Side-chain replacements in a minibinder against a BlaI/MecI/CopY family regulator

The target was a transcriptional regulator of the BlaI/MecI/CopY family, with this sequence: MKPTDAELEILHVLWASGPSTVRQVHEHLSQSRDIGYTTALKLMQIMYEKGLLSREEEPDRRPNRSHTYSAAVSEEDTQRGLVNRFVETAFRGSASKLVMQVLGQHKTSREELDEIKKLLNDLNRD

Its binding site was largely helical, a hydrophobic surface bordered by polar and charged residues. An 82-residue minibinder engaged it through its first and third helices, starting from this sequence: SVEEATEPVLAEYFLKLIALIRALRRGEREPDDVSREVEEVVEEHARRGRAAGETEEAISAFKSLALHALKSAKEEVRRARR

The predicted pose of the binder on its target:
């Protein structure tokens, strides 16, 4: 499952804020861009159906509440998927090509190389 | 080939991104300054990638990765400063 940029934006709100209603997410999104409430609602419902969000079914029967949503995917798994997408699209799926090119950049520190290798080794586990 | 000519440039932008995110996490750079530089890296990668014949999928993949890594690191730093 590969989130779109709009879906990533919603996930970041939920990772930072915890379980939230559509209205709460919409308020956060509206701070940075012009988005309608109905658009945010539709996106979050689609994300629930795709498995990117979970939601609380019928919490406490509060008369003025809708569903509370949480991110169903972790930040770390999402980063792994985004790195994999980059390697696949830019280096034809070869993490070794990326590593060899990084080694060819004479500015790469040992610490930076170790971080890159760790990130790419996590991709190979999958 | 075109692909062989572009891979060093693409790896350069990936390395620049990693260095910026690391500097942010270590407190060596301010979040607003790093945010601005990451956005510049994303835009320059897109411009040079299009000029070199990269697909829109590759350009979009780098952008999504960069913005995700930035937002995650900024939130991590924000929590640590409390």
């Amino acid at each position: 499952m590969k989130p779109t940029d709009a879906e990533l934006e919603i996930l970041h709100v939920l990772w930072a804020s915890g379980p939230s209603t559509v209205r709460q997410v919409h308020e956060h999104l509206s701070q940075s861009r012009d988005i309608g409430y109905t658009t945010a609602l539709k996106l979050m419902q689609i994300m629930y159906e795709k498995g990117l969000l979970s939601r609380e079914e019928e919490p406490d029967r509060r008369p003025n509440r809708s569903h509370t949503y949480s991110a169903a995917v972790s930040e770390e798994d999402t980063q792994r998927g985004l790195v994999n997408r980059f390697v696949e699209t830019a280096f034809r799926g070869s993490a070794s090509k990326l590593v060899m090119q990084v080694l060819g950049q004479h500015k790469t520190s040992r610490e930076e190389l170790d971080e890159i290798k760790k990130l790419l080794n996590d991709l190979n586990r999958d | 080939s075109v692909e062989e000519a572009t891979e060093p440039v693409l790896a350069e932008y990936f390395l620049k991104l990693i260095a910026l995110i690391r500097a942010l996490r270590r407190g060596e750079r301010e979040p607003d300054d790093v945010s601005r530089e990451v956005e510049e890296v994303v835009e320059e990668h897109a411009r040079r990638g299009r000029a070199a014949g990269e697909t829109e999928e590759a350009i979009s993949a780098f952008k999504s990765l960069a913005l995700h890594a930035l937002k995650s690191a900024k939130e991590e730093v924000r929590r640590a400063r409390r």

Binder helix 1 lay along target F91, L98, Q101 and Q105, reaching the acidic E111, E112 and E115. Helix 3 covered target L82, V83 and F86 and also met D5 and H12. All structures and binding outcomes here were predicted, not measured.

The first design made the replacement S60E in helix 3, where serine had hydrogen-bonded to target R85. Predicted binding was unchanged, and the starting design remained the current lead. The glutamate found no lasting partner, although binder K63 gained a salt bridge to target D5, which may have offset the lost bond.

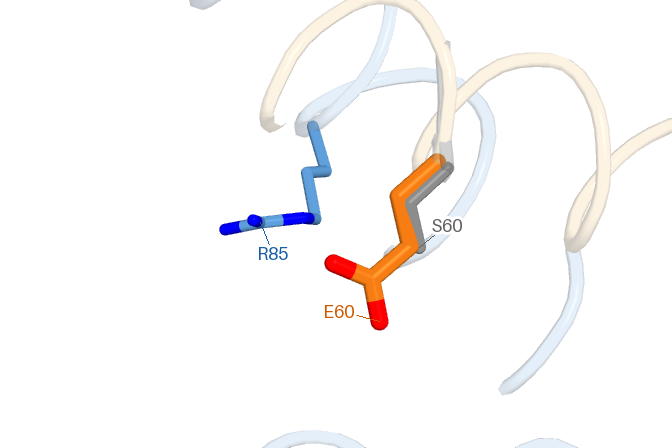
S60E is shown beside target R85, with the old side chain gray, the new one orange and the target blue. Here and below, any dashes link polar atoms that lie close in one sampled model; the description keeps to bonds found in a majority of the models.

The next design combined L10F and A19R in helix 1, where leucine had rested against target F91 and alanine had grazed target E112. Predicted affinity was higher, and both replacements entered the current lead. The phenylalanine reached target F86, A90 and F91, while the arginine formed a salt bridge with target E112 and a hydrogen bond to the backbone of target K107. Broader hydrophobic contact, charge pairing or both could have been responsible.

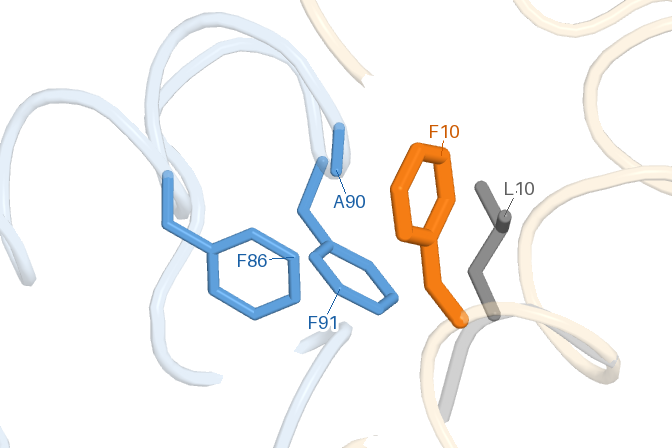
L10F is shown with target F86, A90 and F91.

R22L removed an arginine that paired with target E111 and touched E115. The modelled interface was no better or worse. Leucine lay against target E112 and E115, and binder R25 formed a salt bridge with the latter, perhaps compensating for the lost pair.

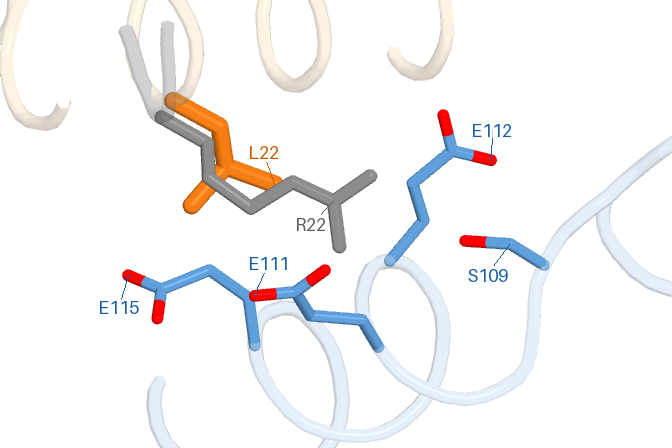
R22L appears with target S109, E111, E112 and E115.

In helix 3, E57Y replaced a glutamate that formed a salt bridge with target K2 and leaned on T89. Predicted binding was greatly reduced. The binder could not be placed reliably, so lost charge pairing and the bulk of the ring were only possible explanations.

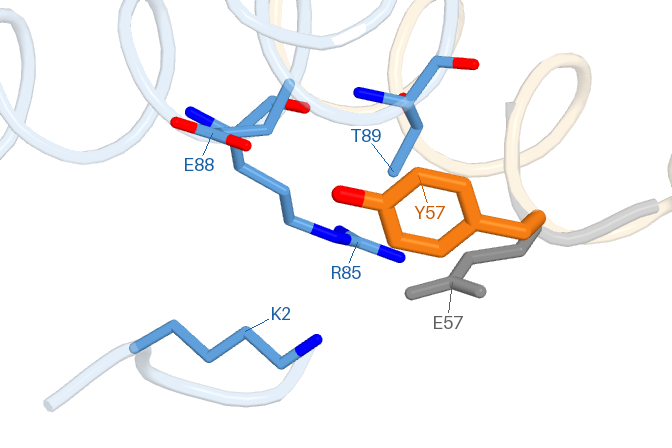
E57Y is laid onto the earlier design's pose, near target K2, R85, E88 and T89.

F10Y and L15F were made together. The original phenylalanine had touched target F86, A90 and F91, and the leucine target Q105 and E112. The modelled interface deteriorated sharply. Tyrosine kept the same neighbors, the ring at position 15 met target V102, H106 and T108, and binder E7 lost contact with target Q101. A hydroxyl in nonpolar surroundings or crowding by the new ring might have been at fault, but the two were not separated.

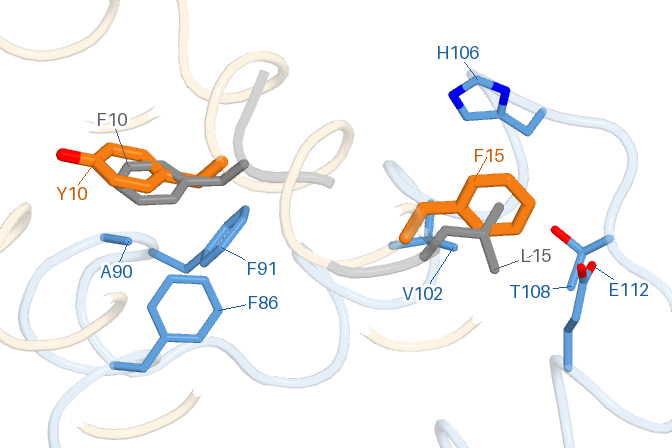
L15F and F10Y are shown with target F86, A90, F91, V102, H106, T108 and E112.

A61D put a charge where alanine had sat against target R85 and F86. Predicted affinity was lower. The aspartate made salt bridges with target K2 and R85 and a hydrogen bond to T89, but it left F86, and binder S60 lost its bond to target R85. In this background, the new polar contacts apparently did not repay those losses and the cost of stripping water from a carboxylate.

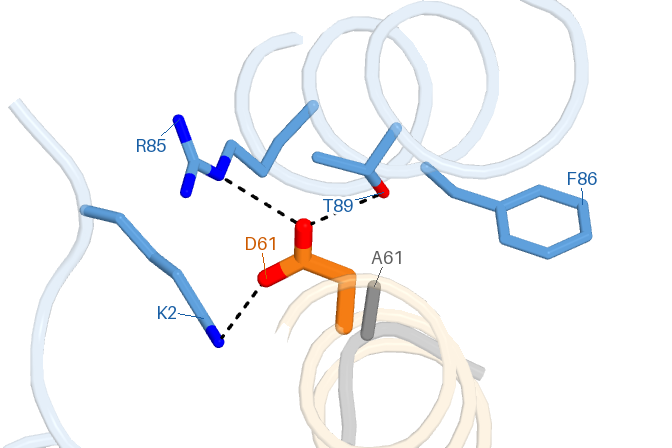
A61D is shown among target K2, R85, F86 and T89.

E3D shortened a helix 1 side chain that formed a salt bridge with target R92. Predicted binding held steady. Aspartate kept the bridge, suggesting that either length of acid could reach the arginine.

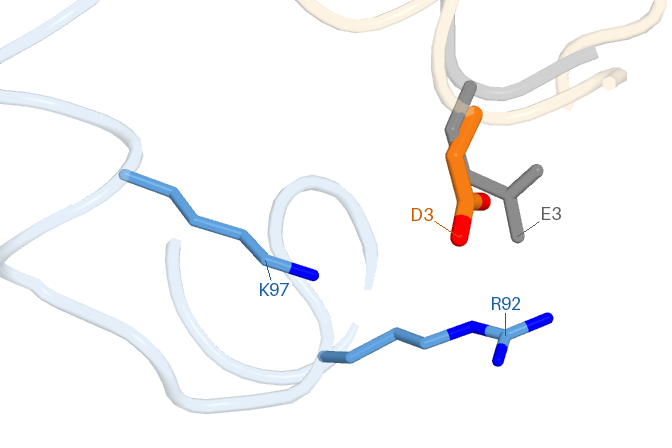
E3D appears with target R92 and K97.

A61G removed the methyl group that touched target R85 and F86. This was predicted to destabilize the complex severely. Glycine made no persistent contact, and the bond from binder S60 to target R85 again disappeared. The methyl probably filled a small space at the interface, and glycine may also have loosened the helix.

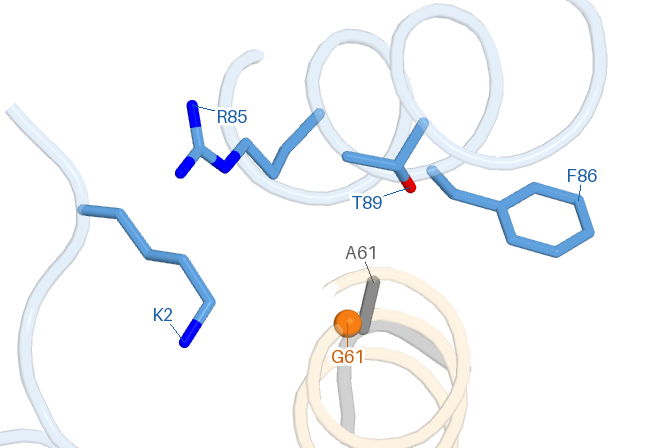
A61G is shown among target K2, R85, F86 and T89.

Farther along helix 3, K71L replaced a lysine lying against target H12. The modelled interface improved, and this design became the current lead. Leucine touched target E9 as well as H12, binder L67 settled against target D5 and L8, and binder K63 paired with target D5. A compact nonpolar side chain seemed to let this stretch of helix fit more closely, even beside acidic target residues.

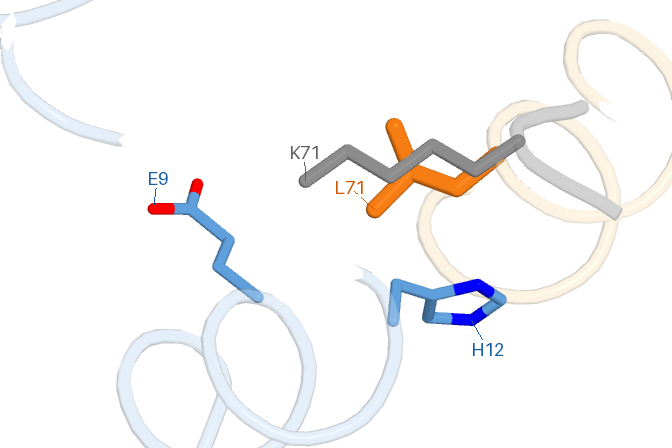
K71L is shown with target E9 and H12.

R22I was then combined with A61D. The arginine had paired with target E111, and the alanine had touched target R85 and F86. Predicted affinity stayed about level. Isoleucine contacted target E111 and E112, aspartate again bridged target K2 and R85, and binder R25 and S60 gained partners in target E115 and K2, respectively. Those gains or the altered background may have absorbed the earlier cost of A61D.

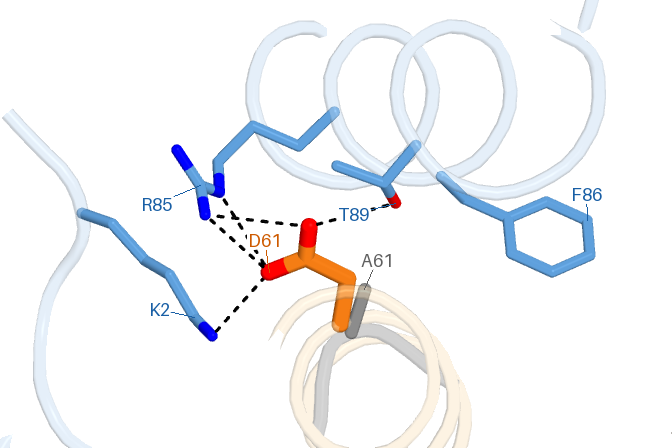
A61D appears with target K2, R85, F86 and T89.

Another design paired P8V with L71E. The proline had touched target Q101 and made a backbone hydrogen bond to Q105, while the leucine had met target E9 and H12. Predicted binding was reduced. Valine kept only the backbone bond, glutamate kept only target H12, and binder L67 parted from target D5 and L8. Repulsion between the new glutamate and target E9 was a plausible cause, though neither replacement was tested alone.

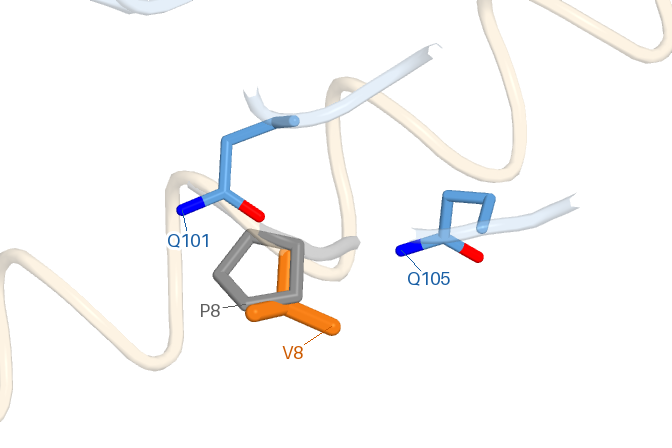
P8V is shown with target Q101 and Q105.

P8T changed only the proline beside target Q101 and Q105. It made no appreciable difference to predicted binding. Threonine merely brushed both residues, which suggested that the proline's contacts contributed little.

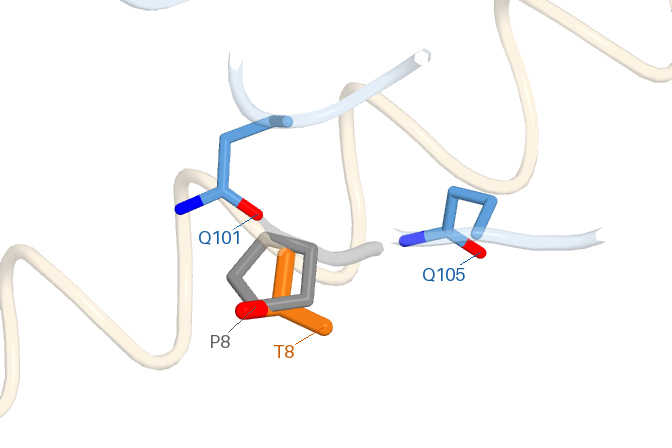
P8T appears beside target Q101 and Q105.

P8R exchanged the same proline, with its contacts to target Q101 and Q105, for a long, charged residue. Predicted affinity was similar to that of the current lead. Only the backbone bond to target Q105 remained, an interaction that presumably needed no particular side chain.

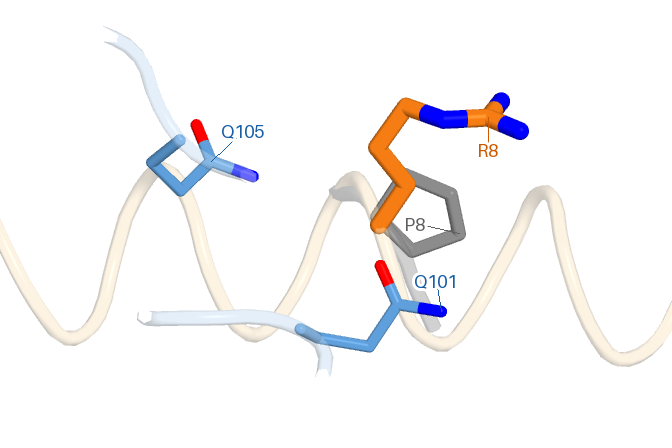
P8R is shown near target Q101 and Q105.

P8L and F62L together replaced that proline and a phenylalanine resting on target F86. The modelled interface neither improved nor deteriorated. Binder L8 only skimmed target Q101 and Q105, and binder A11 lost target V102. Binder L62 still reached target F86, so an aromatic ring appeared unnecessary there.

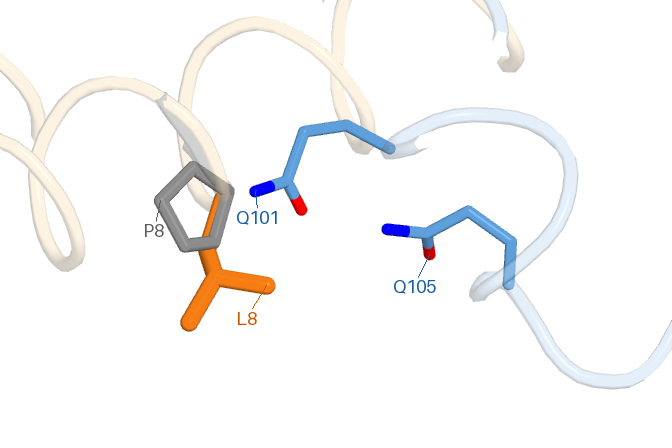
P8L appears with target Q101 and Q105.

L67R replaced the leucine lying against target D5 and L8. It was predicted to destabilize the complex. Despite the nearby acids, arginine held no stable contact, and binder L71 lost target E9. This patch seemed to reward a close nonpolar fit more than an opposite charge.

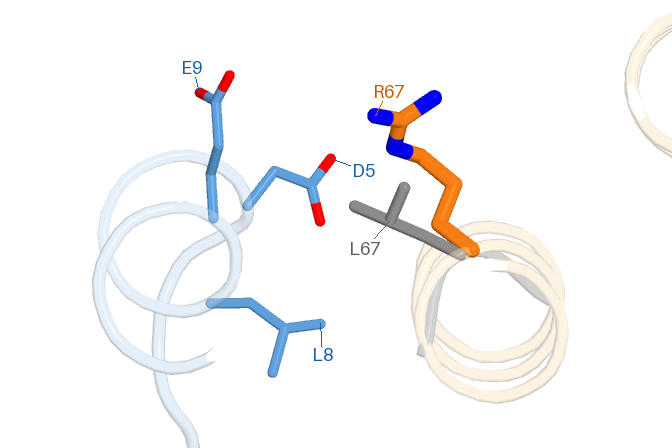
L67R is shown with target D5, L8 and E9.

R22I, now on its own, removed the arginine paired with target E111. Predicted binding was unchanged. Isoleucine touched target E111 and E112, and binder R25 bridged to target E115, as it had with R22L. The neighboring arginine again appeared able to stand in.

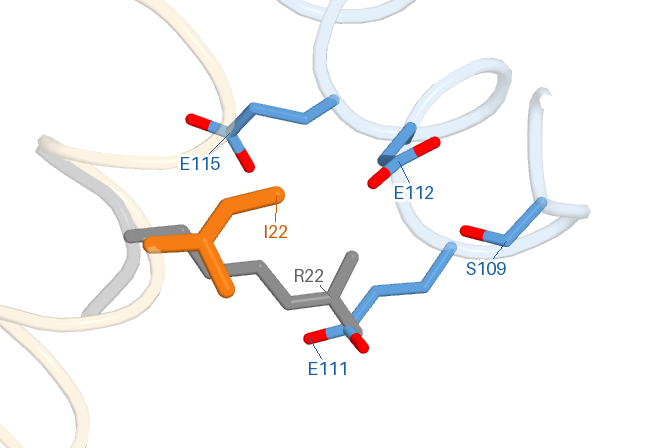
R22I appears with target S109, E111, E112 and E115.

E7M and F10G altered adjacent turns of helix 1. The glutamate had paired with target K97 and touched F91 and Q101, and the phenylalanine had covered target F86, A90 and F91. Predicted affinity remained about the same. Methionine had no consistent partner, glycine made only faint contact, and the links from binder E3 to target R92 and binder P8 to target Q105 were lost. Binder A11 and A58 picked up target F91 and A90, respectively, but the contacts did not explain why so much loss was tolerated.

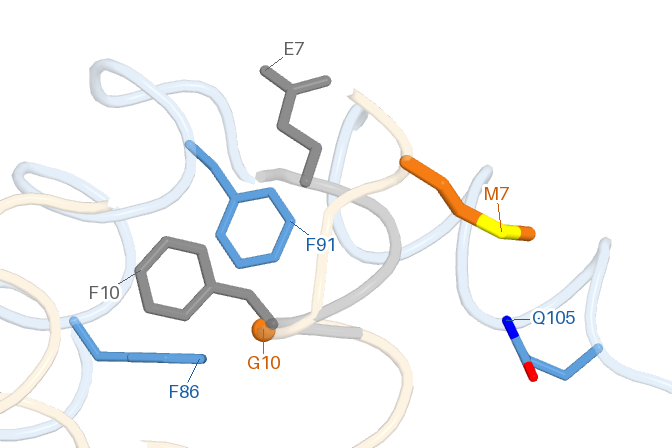
E7M and F10G are shown with target F86, F91 and Q105, with the old binder laid onto the new pose.

A11Y and A58S replaced two alanines, the first nestled against target Q101, V102 and Q105, the second against target T89. Predicted affinity was far lower. Tyrosine hydrogen-bonded to target Q105 but lost V102, while serine stayed on target T89. Binder E3 and E7 lost target R92 and F91, respectively. The large ring may have pushed helix 1 out of place, although a contribution from the serine could not be excluded.

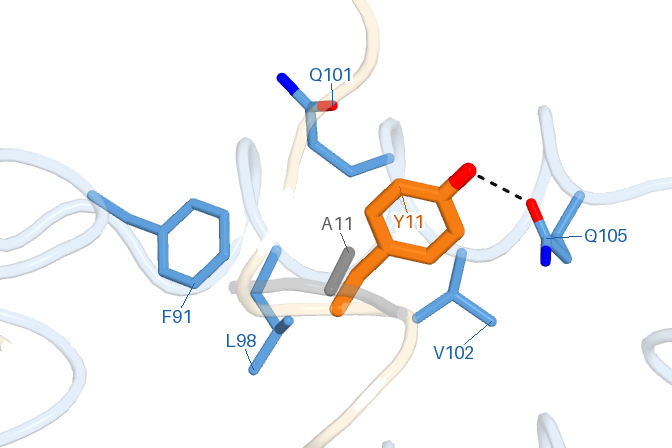
A11Y is shown with target F91, L98, Q101, V102 and Q105.

The best design overall carried L10F, A19R and K71L. Its interface was modelled with confidence, and its predicted binding was greatly improved over the start. Its sequence was: SVEEATEPVFAEYFLKLIRLIRALRRGEREPDDVSREVEEVVEEHARRGRAAGETEEAISAFKSLALHALLSAKEEVRRARR

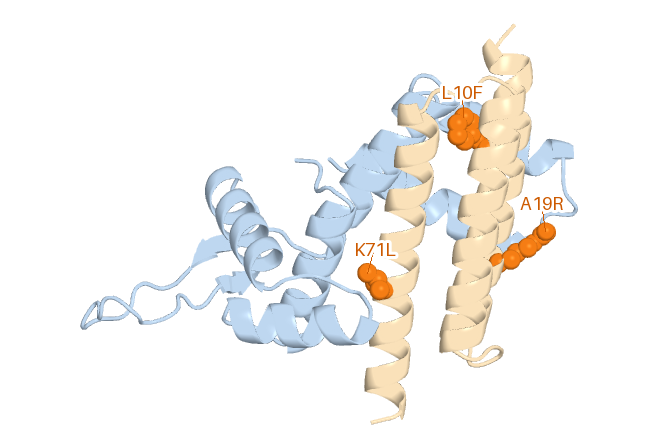
The final complex is shown with the target pale blue, the binder pale orange and the side chains that differ from the start as orange spheres.

The predictions favored a binder that covered the target's hydrophobic surface with closely fitting nonpolar side chains. Binder F14 and L65 met target F86 and its neighbors, and binder H68 hydrogen-bonded to target H12 beside W15, although none of these three positions was varied. Among those that were, alanine suited position 61, and leucine suited 67 and 71. Phenylalanine at 10 and arginine at 19, facing target F91 and E112, were favored as a pair, but the ring was dispensable in one double replacement. Binder positions 8 and 22 accepted varied side chains, and position 3 took either acid.

The predictions argued against glycine at binder position 61, tyrosine in place of the acid at 57 and arginine at 67, while aspartate at 61 was neutral at best. With less certainty, because each came with a second replacement, they also argued against large rings at 11 and 15, tyrosine at 10 and an acid at 71.